The site on this bacterial DUF1841 domain-containing protein posed a mixed chemical problem. Its helices exposed isoleucine, leucine and valine side chains among polar and charged groups, so an antibody Fv had to cover greasy surface without burying those groups unpartnered.

Target sequence: MDHYNPLHAPDPAEWLELDEQERIGLVADYHDEAGIDLPNVKVHATMHAIVENQIALGDETPVRLKARQLMAQGLDRHEAIHAIASVLIKHIYDITKKPQGVGDPNQGYYAALRRLNARKWLRSG

Starting Fv: VH: QVQLVQSGAEVKKPGASVKVSCKASGYNFTVYATHWVRQAPGQGLEWVGWIFPMFGLTFYAQKFRGRVTMTRDTSISTAYMELSRLRSDDTAVYYCARPIDFAFLFESGIDPWGRGTLVTVSS VL: QAVLTQPPSVSGAPGQRVTISCTGSSSNIGAGDYVHWYQQLPGTAPKLLIYENNERPSGVPDRFSGSKSGTSASLAITGLQAEDEADYYCQSYDDSLDGNVFGGGTQLTVL

Backbone model:
Amino acid sequence: MDHYNPLHAPDPAEWLELDEQERIGLVADYHDEAGIDLPNVKVHATMHAIVENQIALGDETPVRLKARQLMAQGLDRHEAIHAIASVLIKHIYDITKKPQGVGDPNQGYYAALRRLNARKWLRSG
Amino acid sequence: QVQLVQSGAEVKKPGASVKVSCKASGYNFTVYATHWVRQAPGQGLEWVGWIFPMFGLTFYAQKFRGRVTMTRDTSISTAYMELSRLRSDDTAVYYCARPIDFAFLFESGIDPWGRGTLVTVSS
Amino acid sequence: QAVLTQPPSVSGAPGQRVTISCTGSSSNIGAGDYVHWYQQLPGTAPKLLIYENNERPSGVPDRFSGSKSGTSASLAITGLQAEDEADYYCQSYDDSLDGNVFGGGTQLTVL
């Protein structure tokens, strides 16, 4: 994969065969080439790449379905990824303040995704 | 109390592999990266990479890509670093360490540090 | 070769002030990346001394201070004490190497 555009879903098998640093680099390169200035490009690119990985895993996560729902509600694919990434980073921040629980730490993140919709995202933005 | 407890010293022959463990306590291990930094005898500090446990996300220094593998077991709050095809110049103390803040995966200061694991590679 | 350049050694008498330089490039310190400083006492793990250029963690005395300008950073230590005898390392992120880089270290002797 020589280039990445978040408006078009990458082939899941091809995306998942890349190593993590390569995926993060592709996302960072897109934001640079599009002239999108961000206060912490590497952290942003990392969260964005994690969401793309979760989408590429298909039905193993609820993330692909949520991205489709957000797009049906009027977001483009890049906005949908950013909306999901905002829920992800907020969840990570919230659980850093708590004792480590048992089980999969992603379950709280997935629960928070159920409450996300395009109207809430656009209103908070 | 934040603590990082590392596995004991290892002696290896060239060509072998070594796997060092780092057990975390006193914080939510799943959402802080675990850094690995090494120090050869009488030498300076050299960053090897980090792992973010929640996703198993790894980031390696270019020098070590292809030879290092970082993993974790979140059920026991333990990070692992495995270095393969060992050479004598891999002899070093290997530290695990935590960033001061999860939000700065790439630009964070690093504290606290484990006590280190001496890996000696000799024929 | 260390990506960040530090003098191999510095010395000072008790009560004096010393500075330790850390010289980088446009791909690290000059790109606006933070500089962090570590103290390593003999036989121990490094300890964070200064983070984000000039911030002190809790428990670090205010006689330690950091600054950054252009492609370089500096650690200043005033009121030198015998317990300050240690190795000191700077650290930054390098955008070209896409990774963390350390200085070569500076051995501080208190005479």

All structures and binding outcomes here were computed, not measured. Binder residues carry H: (heavy) or L: (light), and target residues have no prefix. Numbering is sequential along each chain.

## Mutant 1

My read on H:Val31Ala/H:Met54Tyr was a predicted gain in affinity over the start. Both positions gave up Ile92, but the tyrosine kept methionine's packing on Pro105 and Asn106, added His91 and Ile95, and hydrogen-bonded to His91, Asn106 and the Pro105 backbone. A ring with a polar tip plausibly suited this mixed patch, though neither mutation was tested alone. This became the reference, the design on which further mutations were made.

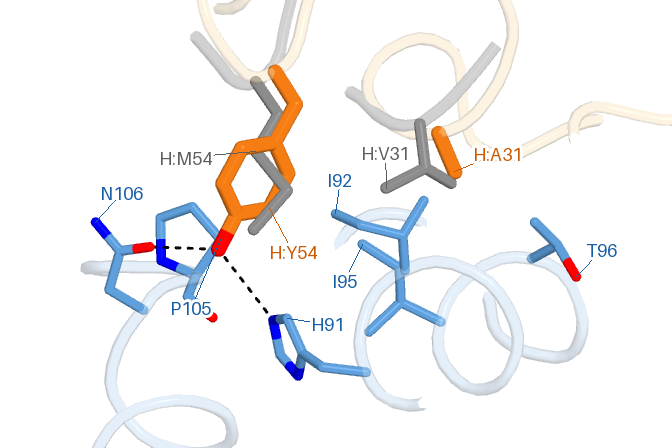
H:Val31Ala/H:Met54Tyr near His91, Ile95 and Asn106, with old side chains gray, new ones orange and target residues blue. Throughout, dashed lines are the polar contacts of just the one model drawn; the text goes by what most predictions agree on, which may be fewer bonds.

## Mutant 2

H:Asn28Tyr/H:Phe59Asn/L:Asp98Gln yielded a much looser predicted binder. H:Tyr28 lay against Ile95 and Gly101 but lacked asparagine's hydrogen bonds to the Ile95 and Lys98 backbone. H:Asn59 only grazed Gln21, and L:98 had no steady contact either way. The pose shifted, perhaps for want of those backbone bonds.

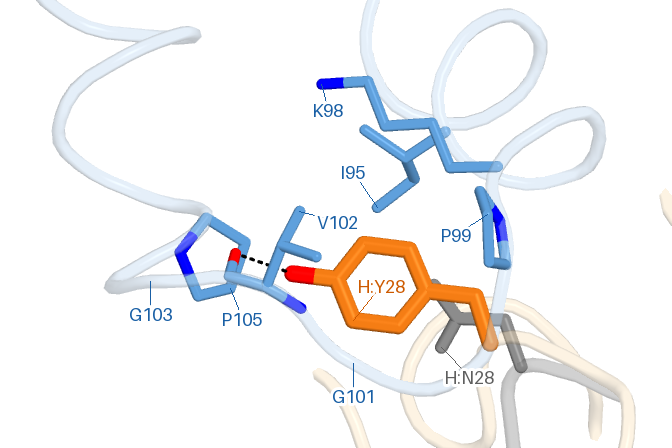
H:Asn28Tyr beside Ile95, Lys98 and Gly101.

## Mutant 3

With H:Tyr54Gln/H:Leu57Phe/H:Leu105Phe, predicted affinity fell far below the reference. Glutamine kept tyrosine's hydrogen bonds but lost its packing. H:Phe57 added Ile24, Thr46 and Ile50, and H:Phe105 reached Met47, without rescuing the design. I inferred that the ring at H:54 mattered beyond its hydroxyl.

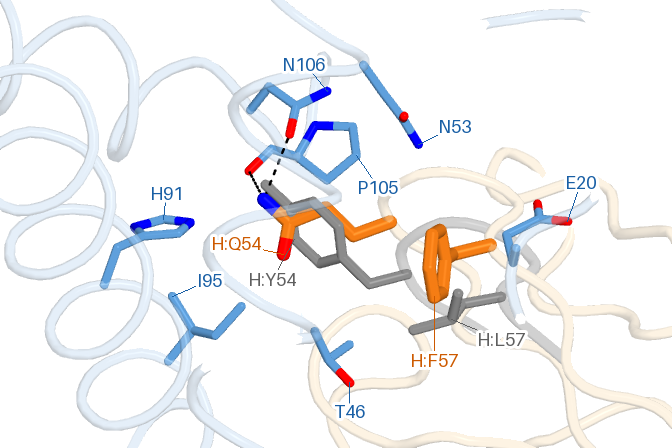
H:Tyr54Gln/H:Leu57Phe with Glu20, Thr46, His91 and Asn106.

## Mutant 4

I read H:Asn28Leu/H:Phe52Gly/L:Tyr93Asn as a large predicted loss. The original residues had bonded to the target backbone, covered Ile92 and leaned on Lys42, respectively. The mutant could not be placed reliably, so its contacts were unknown.

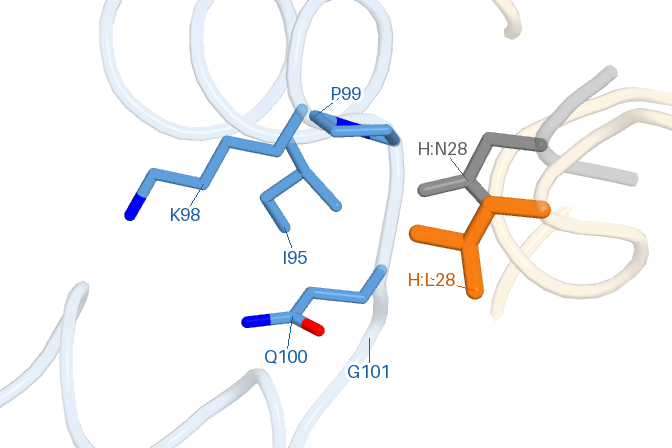
H:Asn28Leu with Ile95, Lys98 and Gln100.

## Mutant 5

H:Phe29Leu/H:Thr58Lys/H:Leu105Gln gave a far weaker binder in the model. H:Phe29 had bonded to Gln100 through its backbone, while the other two only brushed the target. With no trustworthy pose for the mutant, the cause stayed open.

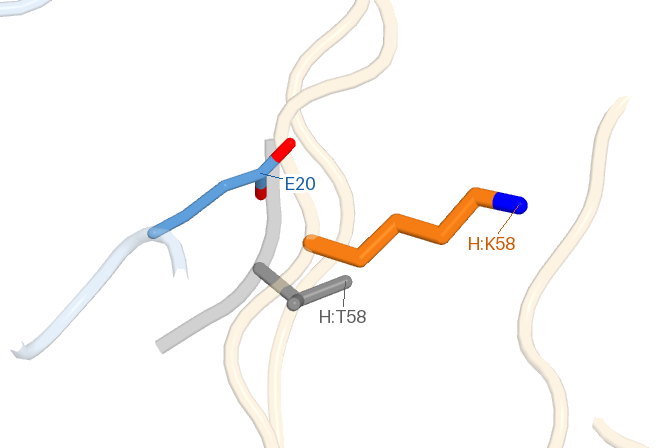
H:Thr58Lys near Glu20.

## Mutant 6

For H:Tyr54Leu/H:Phe106Thr/L:Tyr93Arg, computed affinity was greatly diminished. Leucine retained much of the packing at H:54 but none of the hydrogen bonds. H:Thr106 lost the ring's contacts with Lys42 and Thr46, and L:Arg93 put positive charge beside Lys42. Any of these could have hurt.

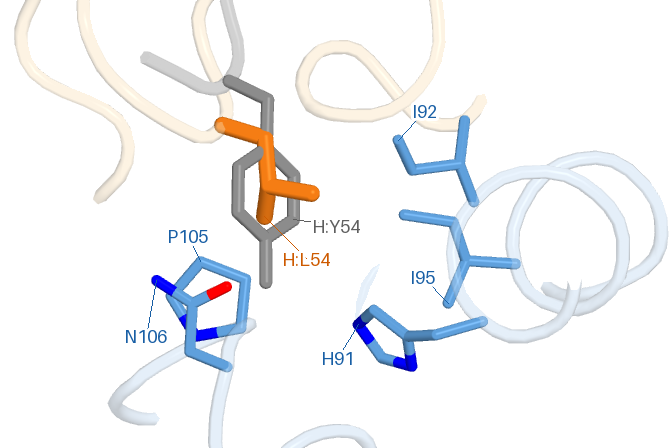
H:Tyr54Leu among Ile92, Ile95, Pro105 and Asn106.

## Mutant 7

My reading of H:Phe55Tyr/H:Phe102Trp/H:Ala103Leu was a predicted loss in affinity. H:Tyr55 kept Ile50 and Leu88 and bonded to Gln54, H:Trp102 added Ile89, and H:103 remained marginal. These contacts did not explain the loss.

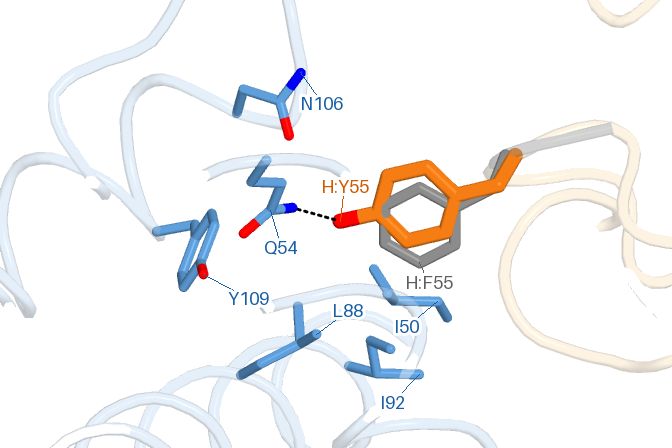
H:Phe55Tyr near Ile50, Gln54 and Leu88.

## Mutant 8

H:Thr30Leu/H:Ala103Leu/H:Phe106Tyr produced a tighter predicted binder and became the reference. H:Leu30 kept Gln100 and added Pro105, while H:Leu103 now reached Ile92. H:Tyr106 stayed against Lys42, gained Val43 and hydrogen-bonded to Thr46. Wider nonpolar coverage and a partner for the threonine hydroxyl may both have helped, though H:Ala103Leu had also appeared in the preceding loss.

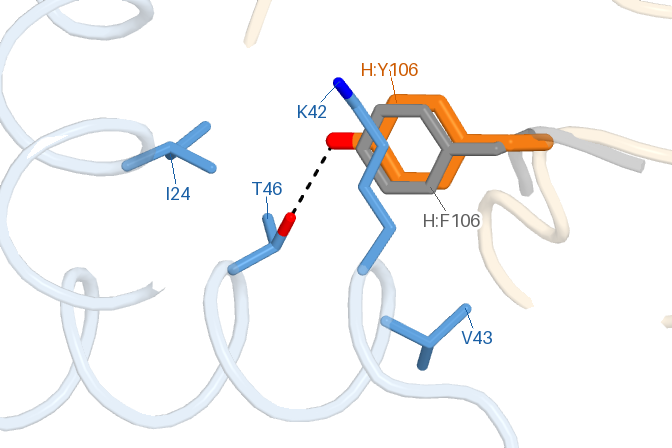
H:Phe106Tyr beside Lys42, Val43 and Thr46.

## Mutant 9

After H:Phe55Glu/H:Leu57Ile/L:Asp98Ser, predicted affinity was below the reference. Glutamate bonded to Gln54 but abandoned Leu88 and Ile92, H:Ile57 added Ile50, and serine lost the salt bridge that L:Asp98 now made with Lys42. Both that loss and a charge in hydrophobic surroundings were plausible costs.

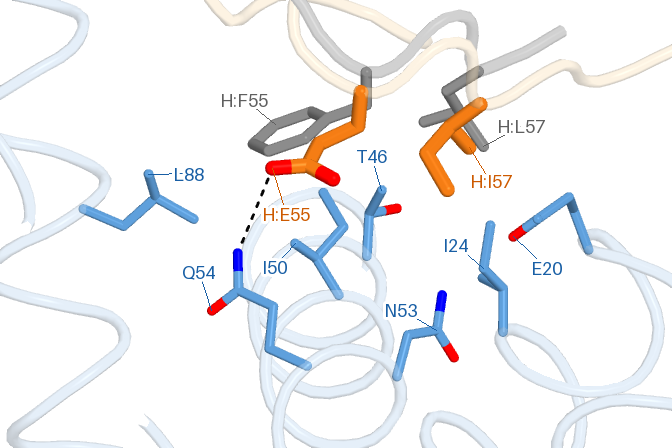
H:Phe55Glu/H:Leu57Ile with Glu20, Ile50, Gln54 and Leu88.

## Mutant 10

I judged H:Ala31Gly/H:Leu57His/H:Leu105His a large predicted loss. The histidines bonded to Glu20 and Asn40, respectively, but glycine let go of Ile95. H:Asn28 also lost its packing on Ile95, and H:Phe55 on Ile92. New polar contacts apparently could not repay the lost hydrophobic ones.

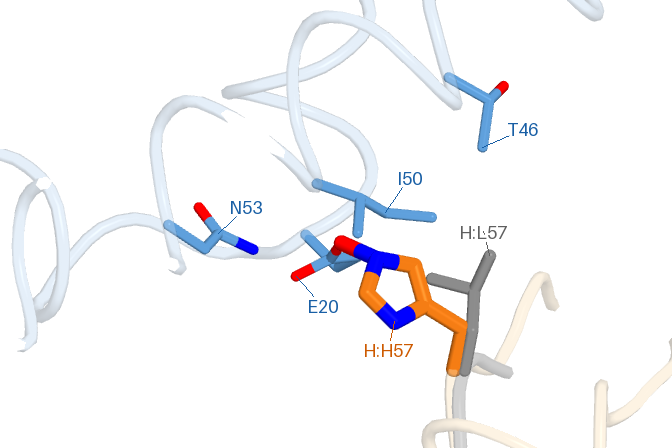
H:Leu57His near Glu20 and Thr46.

## Mutant 11

H:Tyr54Ser/H:Phe104Tyr made a much looser modelled binder. The short serine scarcely reached Asn106 and lost tyrosine's whole network. H:Tyr104 left Val43, Thr46 and Met47, so two separate patches were disturbed together.

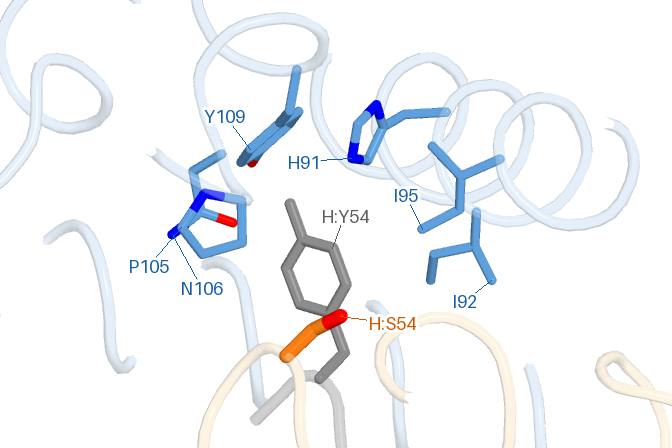
H:Tyr54Ser with His91, Pro105 and Asn106.

## Mutant 12

With H:Asn28Phe/H:Leu103Ser/H:Phe104Leu, expected affinity dropped sharply. H:Phe28 touched Ile95 and Gly101 without asparagine's backbone bonds, and neither H:Ser103 nor H:Leu104 held the target. The pose shifted, as it had with the earlier aromatic at H:28.

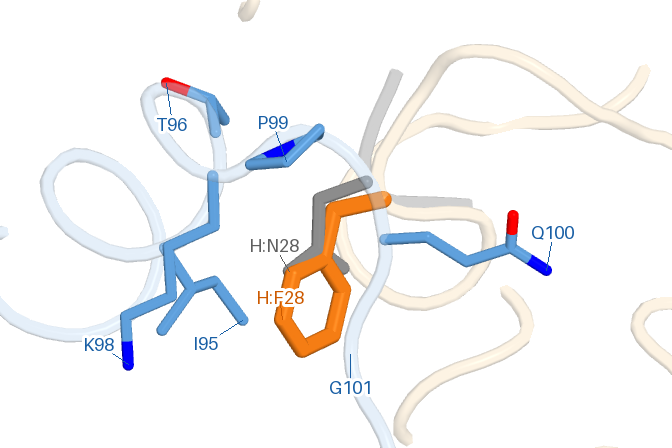
H:Asn28Phe beside Ile95, Lys98 and Gly101.

## Mutant 13

My read on H:Asn28Pro/H:Phe59Leu was a steep predicted loss. No dependable pose emerged. Proline had no amide to replace asparagine's hydrogen bonds, a likely liability, although removing the H:Phe59 ring from Gln21 could also have contributed.

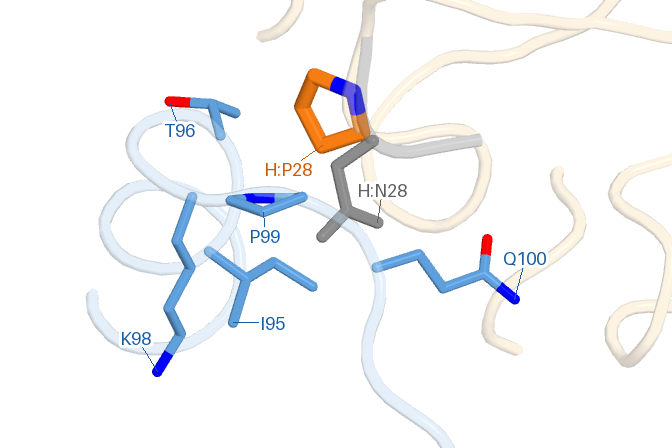
H:Asn28Pro laid onto the earlier design's pose, near Ile95, Lys98 and Gln100.

## Mutant 14

H:Leu30Tyr/H:Leu103Val/H:Leu105Asp yielded a looser predicted binder. H:Tyr30 kept leucine's partners, but the shorter H:Val103 lost Ile92, and H:Asp105 found no steady partner. H:Tyr54 also lost its bond to the Pro105 backbone, suggesting that several small disruptions added up.

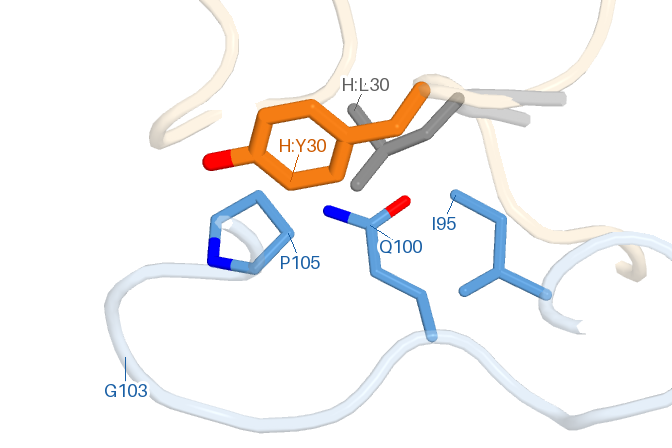
H:Leu30Tyr near Gln100 and Pro105.

## Mutant 15

For H:Phe104Gly/H:Glu107Asp/L:Gly99Ala, predicted affinity improved, making this the reference. None of the new residues made steady target contact, and glycine surrendered Val43, Thr46 and Met47. Elsewhere, H:Leu57 and H:Phe59 gained Ile24, and H:Arg65 formed a salt bridge with Asp19. I suspected an indirect effect on how the loops settled, since contacts at the mutated positions offered no explanation.

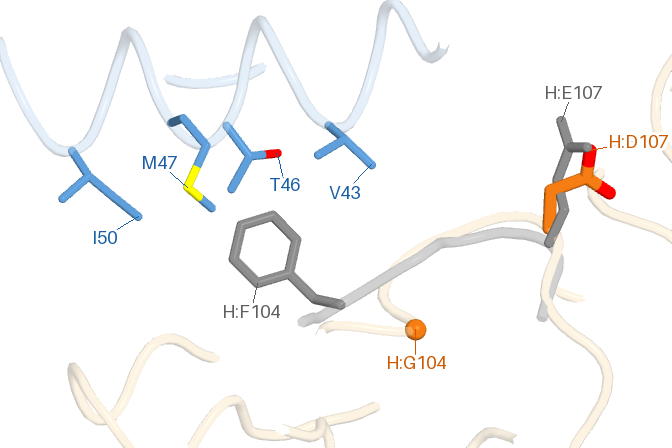
H:Phe104Gly/H:Glu107Asp with Val43, Thr46 and Met47.

## Mutant 16

I read H:Phe55Leu/H:Phe102Gly/H:Tyr106His as a large loss in computed affinity. H:Leu55 lost Leu88, and H:His106 kept only Lys42. H:Gly102 merely skimmed Tyr93 and Thr96, where phenylalanine had covered both along with Ile89 and Ile92. Shrinking all three side chains probably uncovered too much hydrophobic surface.

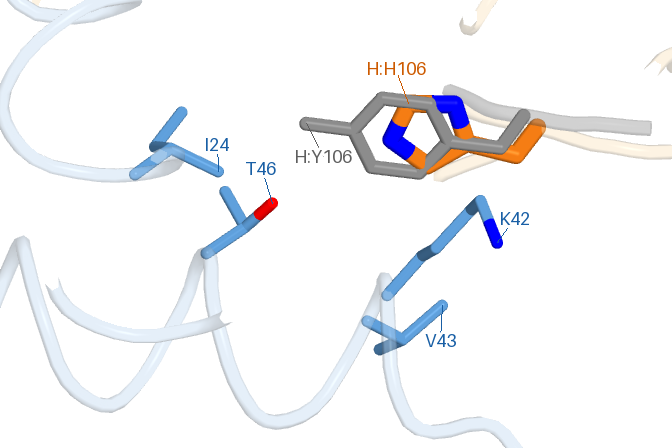
H:Tyr106His beside Lys42, Val43 and Thr46.

## Mutant 17

H:Phe52Leu/H:Leu57Thr gave a binder predicted to be about equivalent to the reference, which was kept. H:Leu52 lost Ile92, and H:Thr57 lost Ile24 but retained Glu20. Neighbours may have compensated, as H:Tyr54 picked up Ile92, H:Leu30 reached Ile95, and H:Leu103 moved from Ile92 to Met47.

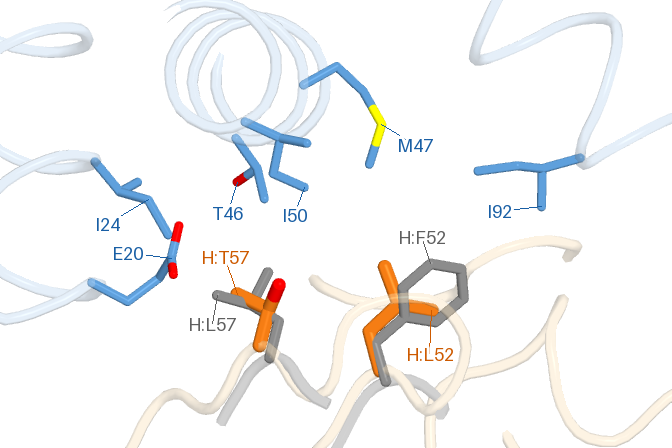
H:Phe52Leu/H:Leu57Thr with Glu20, Ile24, Met47 and Ile92.

## What the predictions favored

The best design was mutant 15, predicted to bind far better than the start, with a confidently modelled interface. It carried H:Thr30Leu/H:Val31Ala/H:Met54Tyr/H:Ala103Leu/H:Phe104Gly/H:Phe106Tyr/H:Glu107Asp/L:Gly99Ala.

Final Fv: VH: QVQLVQSGAEVKKPGASVKVSCKASGYNFLAYATHWVRQAPGQGLEWVGWIFPYFGLTFYAQKFRGRVTMTRDTSISTAYMELSRLRSDDTAVYYCARPIDFLGLYDSGIDPWGRGTLVTVSS VL: QAVLTQPPSVSGAPGQRVTISCTGSSSNIGAGDYVHWYQQLPGTAPKLLIYENNERPSGVPDRFSGSKSGTSASLAITGLQAEDEADYYCQSYDDSLDANVFGGGTQLTVL

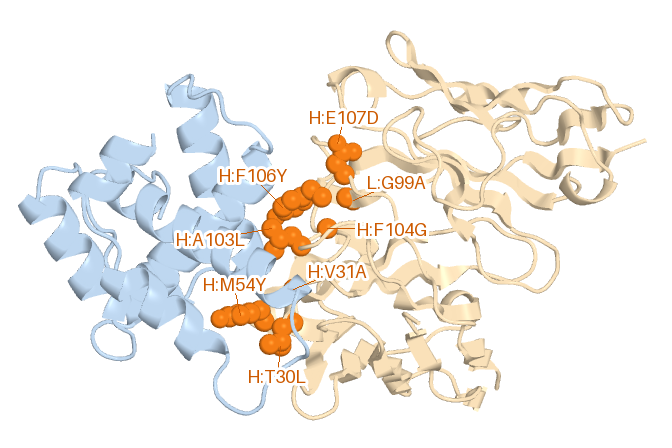
The final complex, with the target pale blue, the binder pale orange and side chains that differ from the start as orange spheres.

The heavy chain carried most of the interface. Because mutations always came in groups, preferences at single positions remained inferences. The clearest were tyrosine at H:54, both packing and hydrogen-bonding around His91, Pro105 and Asn106, and asparagine at H:28, offering a small amide to the Ile95 and Lys98 backbone. Every mutant that replaced either fared far worse.

Around these, the predictions favored phenylalanines at H:55 against Ile50 and Leu88 and at H:102 against Ile89, Ile92 and Tyr93, with leucines at H:30 and H:103 reaching Pro105 and Ile92. Tyrosine at H:106 suited Lys42, Val43 and Thr46, while H:Arg65 and L:Asp98 supplied complementary charges for Asp19 and Lys42. The rings at H:52 and H:104 appeared dispensable in the combinations that tolerated their removal.

The predictions argued against placing positive charge beside Lys42, putting a carboxylate on the Ile50 and Leu88 patch, or trading hydrophobic coverage for extra hydrogen bonds.